Editing a helical minibinder against a MarR family regulator

The surface covered by this minibinder lies on a MarR family transcriptional regulator from Bacillales. It is assembled from several helices and their connecting loops, and it mixes leucines, methionines and aromatic rings with charged side chains, most of them basic. The 67-residue binder was modelled with two helices lying against it. No experiments informed this work, and all structures and binding effects are computational predictions.

Target sequence: MSSPSPESIDRLQEAFRTIMRTLGSQLAEPVAGLTGPQFYILHQLEQRQRCTVGELADSMNVKPSAITAMIDRLDKHGYVSRDRDEEDRRVVYISLLDHGKSILTKAKQNRLEALKQLFAHFTDEEWEQFVYMFEKLAVAAVQEARQKGVHSG

Starting binder sequence: DEDDEEDERRARSLYFRLSPLAEEARKRAEESDDEEDARELYRLSALISILSGFALFYAYELARRRQ

Backbone model:
Amino acid sequence: MSSPSPESIDRLQEAFRTIMRTLGSQLAEPVAGLTGPQFYILHQLEQRQRCTVGELADSMNVKPSAITAMIDRLDKHGYVSRDRDEEDRRVVYISLLDHGKSILTKAKQNRLEALKQLFAHFTDEEWEQFVYMFEKLAVAAVQEARQKGVHSG
Amino acid sequence: DEDDEEDERRARSLYFRLSPLAEEARKRAEESDDEEDARELYRLSALISILSGFALFYAYELARRRQ
Repeated sequence: MSSPSPESIDRLQEAFRTIMRTLGSQLAEPVAGLTGPQFYILHQLEQRQRCTVGELADSMNVKPSAITAMIDRLDKHGYVSRDRDEEDRRVVYISLLDHGKSILTKAKQNRLEALKQLFAHFTDEEWEQFVYMFEKLAVAAVQEARQKGVHSG
Repeated sequence: DEDDEEDERRARSLYFRLSPLAEEARKRAEESDDEEDARELYRLSALISILSGFALFYAYELARRRQ
């Protein structure tokens, strides 16, 4: 296998930059207007039933004040509720409300459909080639781990 | 530079948009009664997962370059 040309590397990087810069707007919910982080917060609340501000801040690697600002907006829309812990009033639990779940479900469905249409541009053969290359990497990773003495355990 | 900072923000935002969708597609595949539908949903989940992981990795690399 020959080394990739400098032009091929540049083309790959530019293609990824294009994908990155365009998918955000393509996945935007026209009616609900959820930002990426707000969408992620609603999803976490659905999965975990409730979260503290601290848990969300940690998982998203942002300051708690940024979470609080996003929660303020979601609360005003009726998507979430907040309750203070009786024992430690600095702890605020955030929960998903029915209206928020309805909006989240609709957003997920619309965005998944958009992604299906985007990936429909791949032929089945192109998809299989992509999968094959990724599996090749996985096999190599396992082989490298074995060579580095994973048997010590 | 400023292009790297904007690209980092875009990549991180893309991760937040894609990660929940990968999980949703997998869940729907697991619940589907139609074998062909389930296979297509698993494929979709895998593609979204790869893009989501790549977006997060790219955001990390751009953040490291600015230090």

The first step, F54A in the binder's second helix, left predicted binding unchanged. Alanine still touched target F16, as the phenylalanine had, although a hydrogen bond from binder Y58 to target R17 was lost. The large ring appeared dispensable. Edits were carried forward only if they improved the prediction, so the starting design stayed in place.

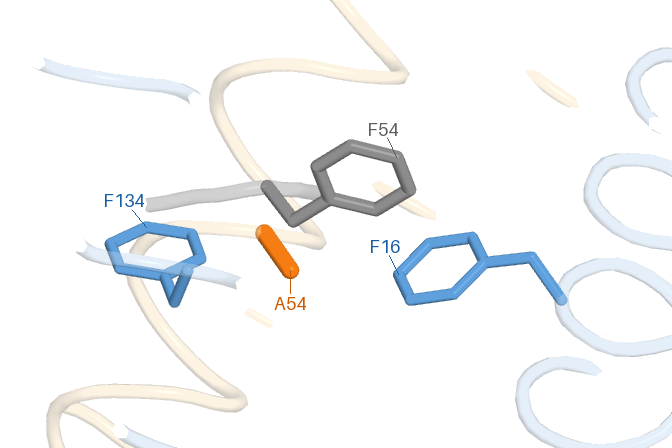
Binder edit F54A beside target F16 and F134, with the old side chain in gray, the new one in orange and target residues in blue. Only one of the repeated predictions is pictured each time, with dashes for its possible hydrogen bonds; the discussion ignores those that don't recur across predictions.

F16D, in the binder's first helix, reduced predicted binding. The phenylalanine had rested against target G36, P37, Y40 and M60, whereas aspartate reached only Y40, and neighbouring binder residues also lost contact with G36 and Y40. A short, charged side chain probably covered this largely nonpolar patch poorly.

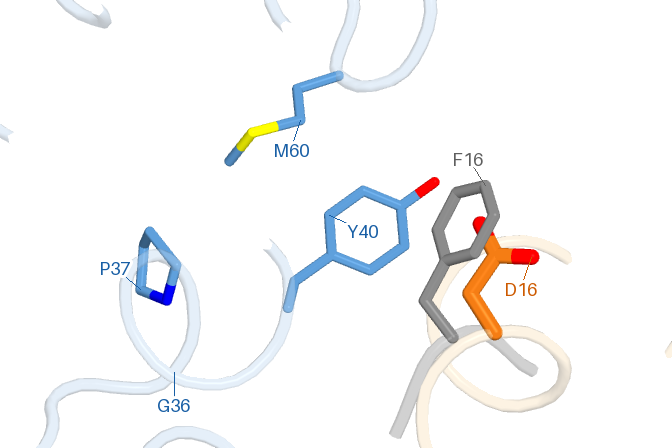
Binder edit F16D with target G36, P37, Y40 and M60.

With L14P, the binder underperformed the starting design in silico by a wide margin. Leucine had nestled against target M20 and L23, but proline made no lasting contact, and the salt bridge from binder D7 to target R21 disappeared. Because proline cannot donate a backbone hydrogen bond, it may have distorted the first helix as well as removing a hydrophobic anchor.

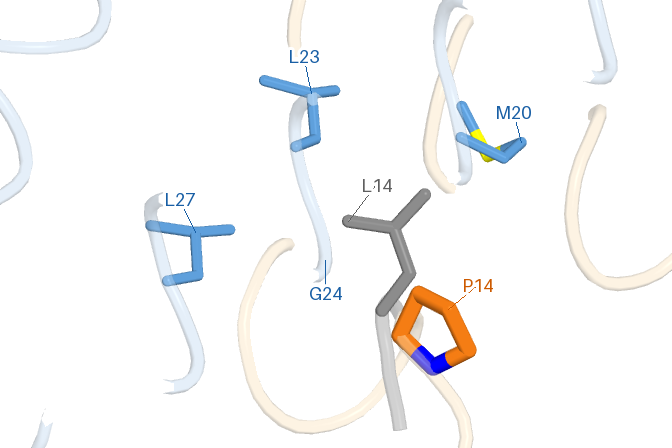
Binder edit L14P with target M20, L23, G24 and L27.

F16Y made no appreciable difference to predicted binding. Tyrosine preserved the contacts with target G36, P37, Y40 and M60 and added a hydrogen bond to the M60 backbone. Taken with the aspartate result, this suggested that the ring did the useful work and the hydroxyl added little.

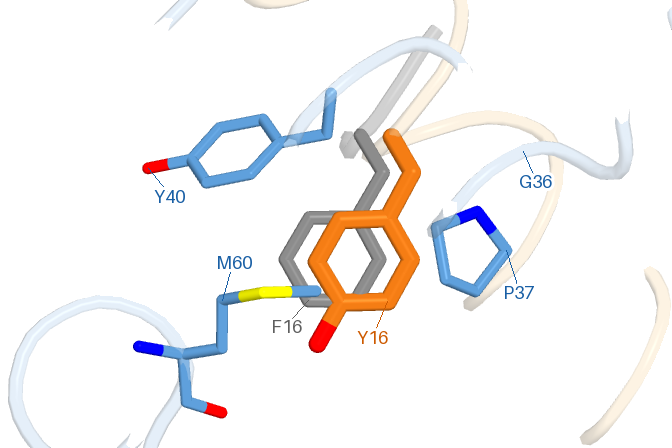
Binder edit F16Y with target G36, P37, Y40 and M60.

Predicted binding was unchanged by R10Y in the first helix. The binder's arginine had lain against target R21, bringing like charges together. Tyrosine removed that pairing and touched both M20 and R21 of the target, so any repulsion had probably been mild.

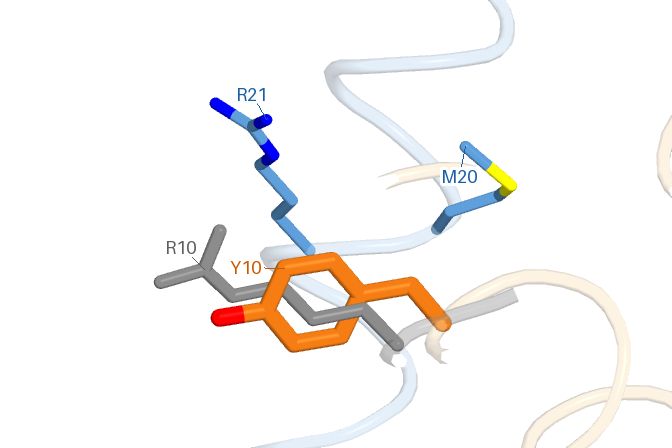
Binder edit R10Y near target M20 and R21.

The next step, D7E, performed on a par with the starting design in silico. The longer acid kept the salt bridge from the first helix to target R21, while binder Y58 lost its hydrogen bond to target R17. The flexible R21 side chain could apparently accommodate either length.

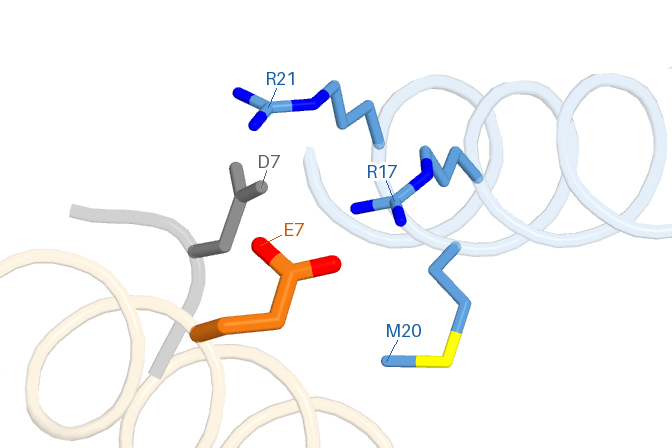
Binder edit D7E near target R17, M20 and R21.

F54I left predicted binding where it was. The branched aliphatic side chain met target F16 in place of the ring, agreeing with the alanine result that aromatic character was not needed here.

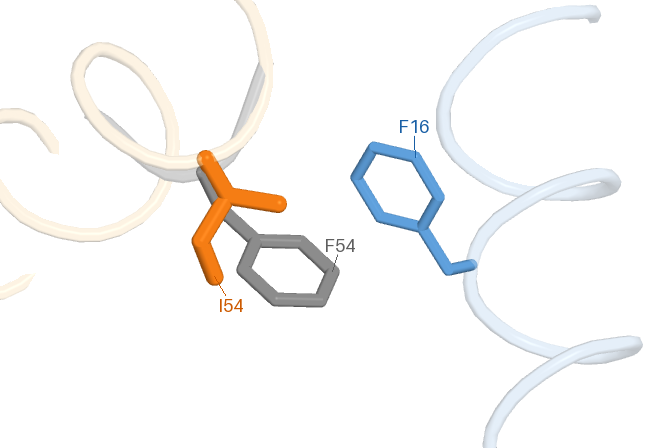
Binder edit F54I beside target F16.

R10M neither improved nor reduced predicted binding. Methionine lay against target M20 and R21 without the arginine's positive charge, and binder D7 gained a salt bridge to target R17. Further contacts appeared along the second helix, showing that a longer list of interactions need not mean a better prediction.

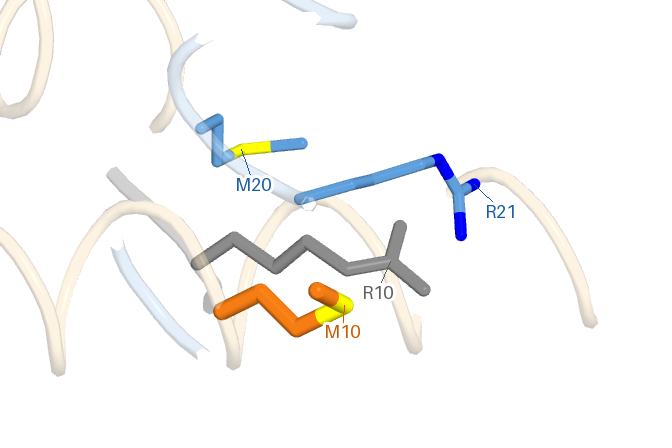
Binder edit R10M near target M20 and R21.

P20Y sharply reduced predicted binding. This proline in the first helix had fitted against target F39, Y40 and H43, whereas tyrosine met H43 and K108. Binder F16 also lost target G36 and P37, and binder L21 lost target F39. The bulky ring probably could not fit the proline's space and pushed the surrounding helix away.

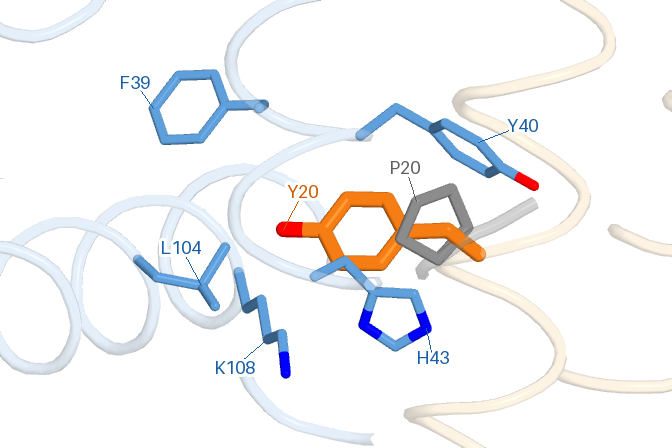
Binder edit P20Y with target F39, Y40, H43, L104 and K108.

The A25L design underperformed in silico. Alanine in the first helix had only grazed target L112, and leucine made fuller contact with it. Elsewhere, binder Y58 lost its hydrogen bond to target R17 while other interactions formed. Crowding is possible, but the contacts did not clearly explain the decline.

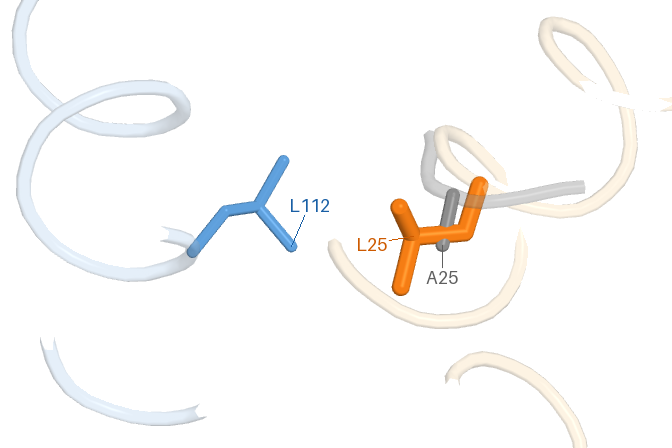
Binder edit A25L beside target L112.

L47Q, in the second helix, improved predicted binding and gave a new best design so far. Leucine had contacted target F119, W127 and F130, and glutamine kept F119 and W127. Binder I50 gained contact with W127, while binder L44 lost F119. A polar amide may suit a partly exposed edge of this aromatic cluster, but no new hydrogen bond appeared and the cause remained uncertain.

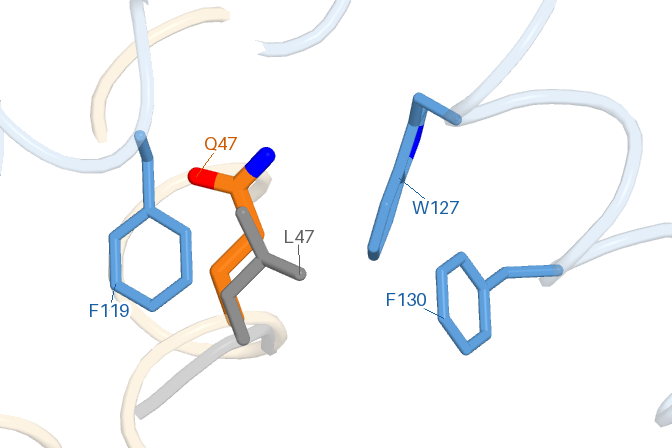
Binder edit L47Q with target F119, W127 and F130.

Added to the L47Q design, R17W outperformed it in silico and was also carried forward. In that design, the first-helix arginine had formed hydrogen bonds to the backbone of target L27 and L34 and touched L27, A28, T35 and G36, but it sat near the positive charge of target R111. Tryptophan gave up the hydrogen bonds, kept the other contacts and spread onto target L34, F39 and R111. Broader nonpolar coverage and relief of repulsion may both have contributed.

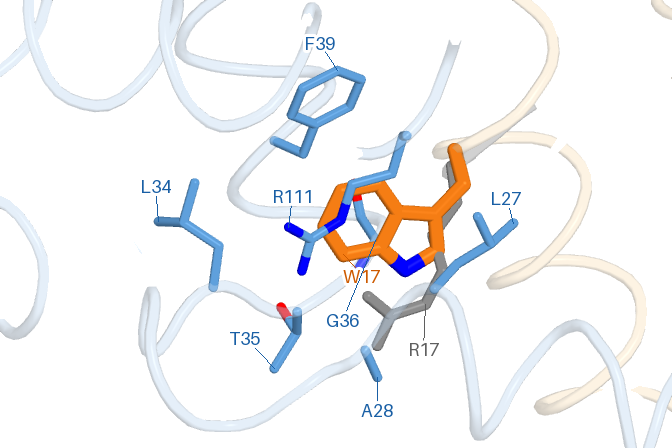
Binder edit R17W with target L27, A28, L34, T35, G36, F39 and R111.

Compared with L47Q+R17W, now the best design so far, Y58R left predicted binding unchanged. Tyrosine in the second helix had touched target F16 and M20, and arginine retained only F16. The ring's contact with M20 therefore seemed to matter little.

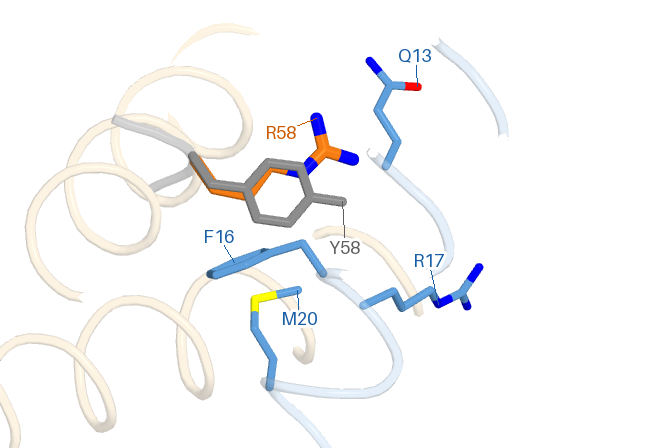
Binder edit Y58R near target Q13, F16, R17 and M20.

F54M roughly matched the best design so far in silico. Methionine maintained contact with target F16, while target M20 gained binder A55 as a neighbour and lost binder D7 and R10. As with alanine and isoleucine, the position seemed indifferent to the shape of its nonpolar side chain.

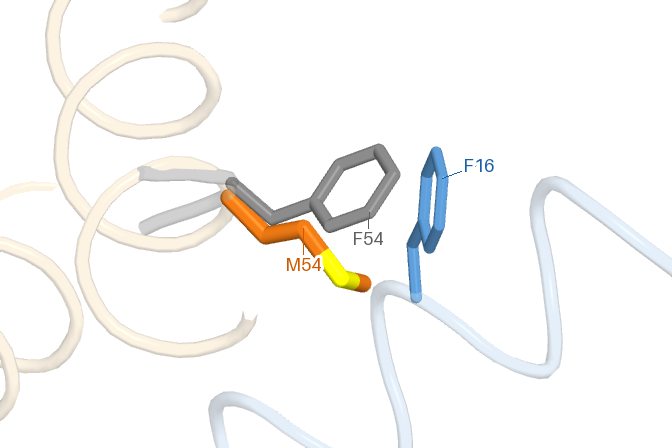
Binder edit F54M beside target F16.

Predicted binding held steady with A11L. Alanine in the first helix had touched target M20, and leucine reached target F16 as well. However, binder L14 and Y58 both lost M20, so the added bulk may simply have redistributed the packing.

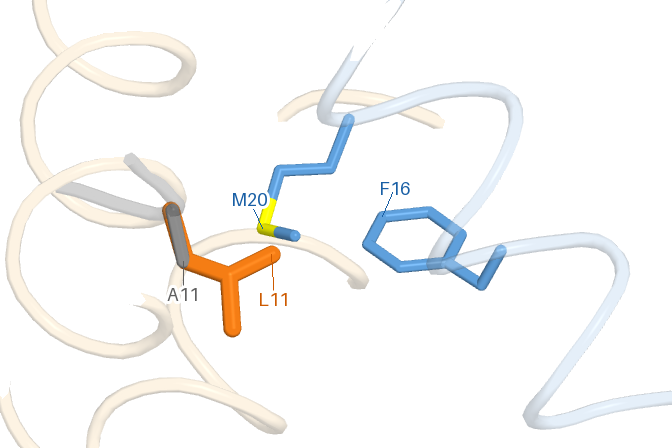
Binder edit A11L near target F16 and M20.

R43K, in the second helix, had no evident effect on predicted binding. Lysine reproduced the arginine's salt bridge to target D124 and its contact with target W127, suggesting that either long, positive side chain could serve.

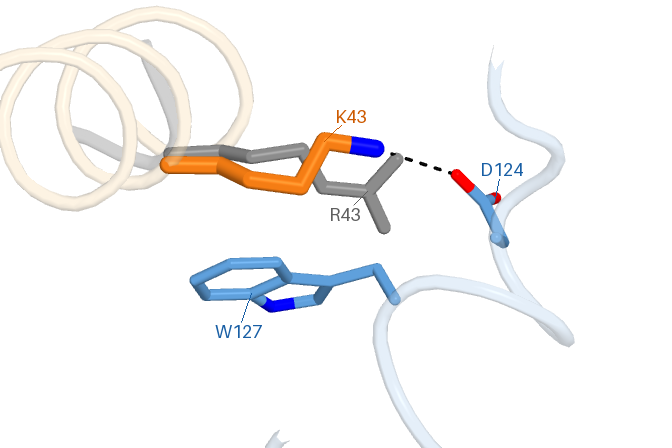
Binder edit R43K with target D124 and W127.

The best design overall was L47Q+R17W, whose predicted binding was greatly improved over the start and whose interface was modelled with confidence.

Final binder sequence: DEDDEEDERRARSLYFWLSPLAEEARKRAEESDDEEDARELYRLSAQISILSGFALFYAYELARRRQ

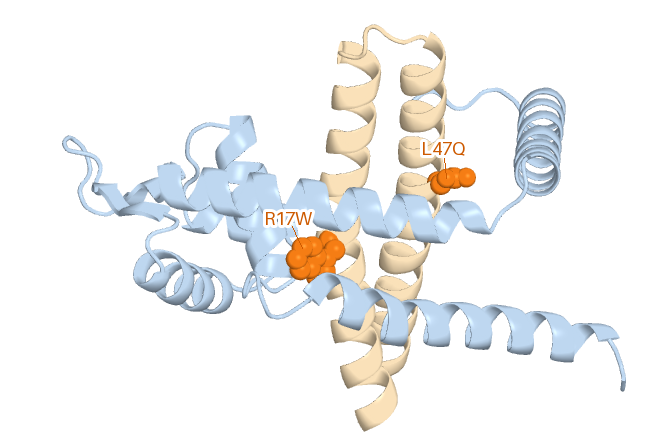
The final complex, with the target in pale blue, the binder in pale orange and the side chains changed by L47Q+R17W as orange spheres.

The predictions favored a binder whose first helix fitted closely to the target's nonpolar patches. That meant leucine at binder position 14 against target M20 and L23, phenylalanine or tyrosine at 16 against target P37, Y40 and M60, tryptophan at 17 among target L27, F39 and R111, and a compact proline at 20 against target F39, Y40 and H43. On the second helix, glutamine was preferred to leucine at 47, beside target F119 and W127. Binder L18, L21, I48 and I50 supplied further hydrophobic contacts, and binder E24 paired with target K108, but these positions were never varied.

Binder positions 7, 10, 11, 43, 54 and 58 accepted the edits tried without a predicted gain, although only edits preserving charge were examined at 7 and 43. The predictions disfavored aspartate in place of the ring at 16, proline at 14, and the added bulk of tyrosine at 20 or leucine at 25.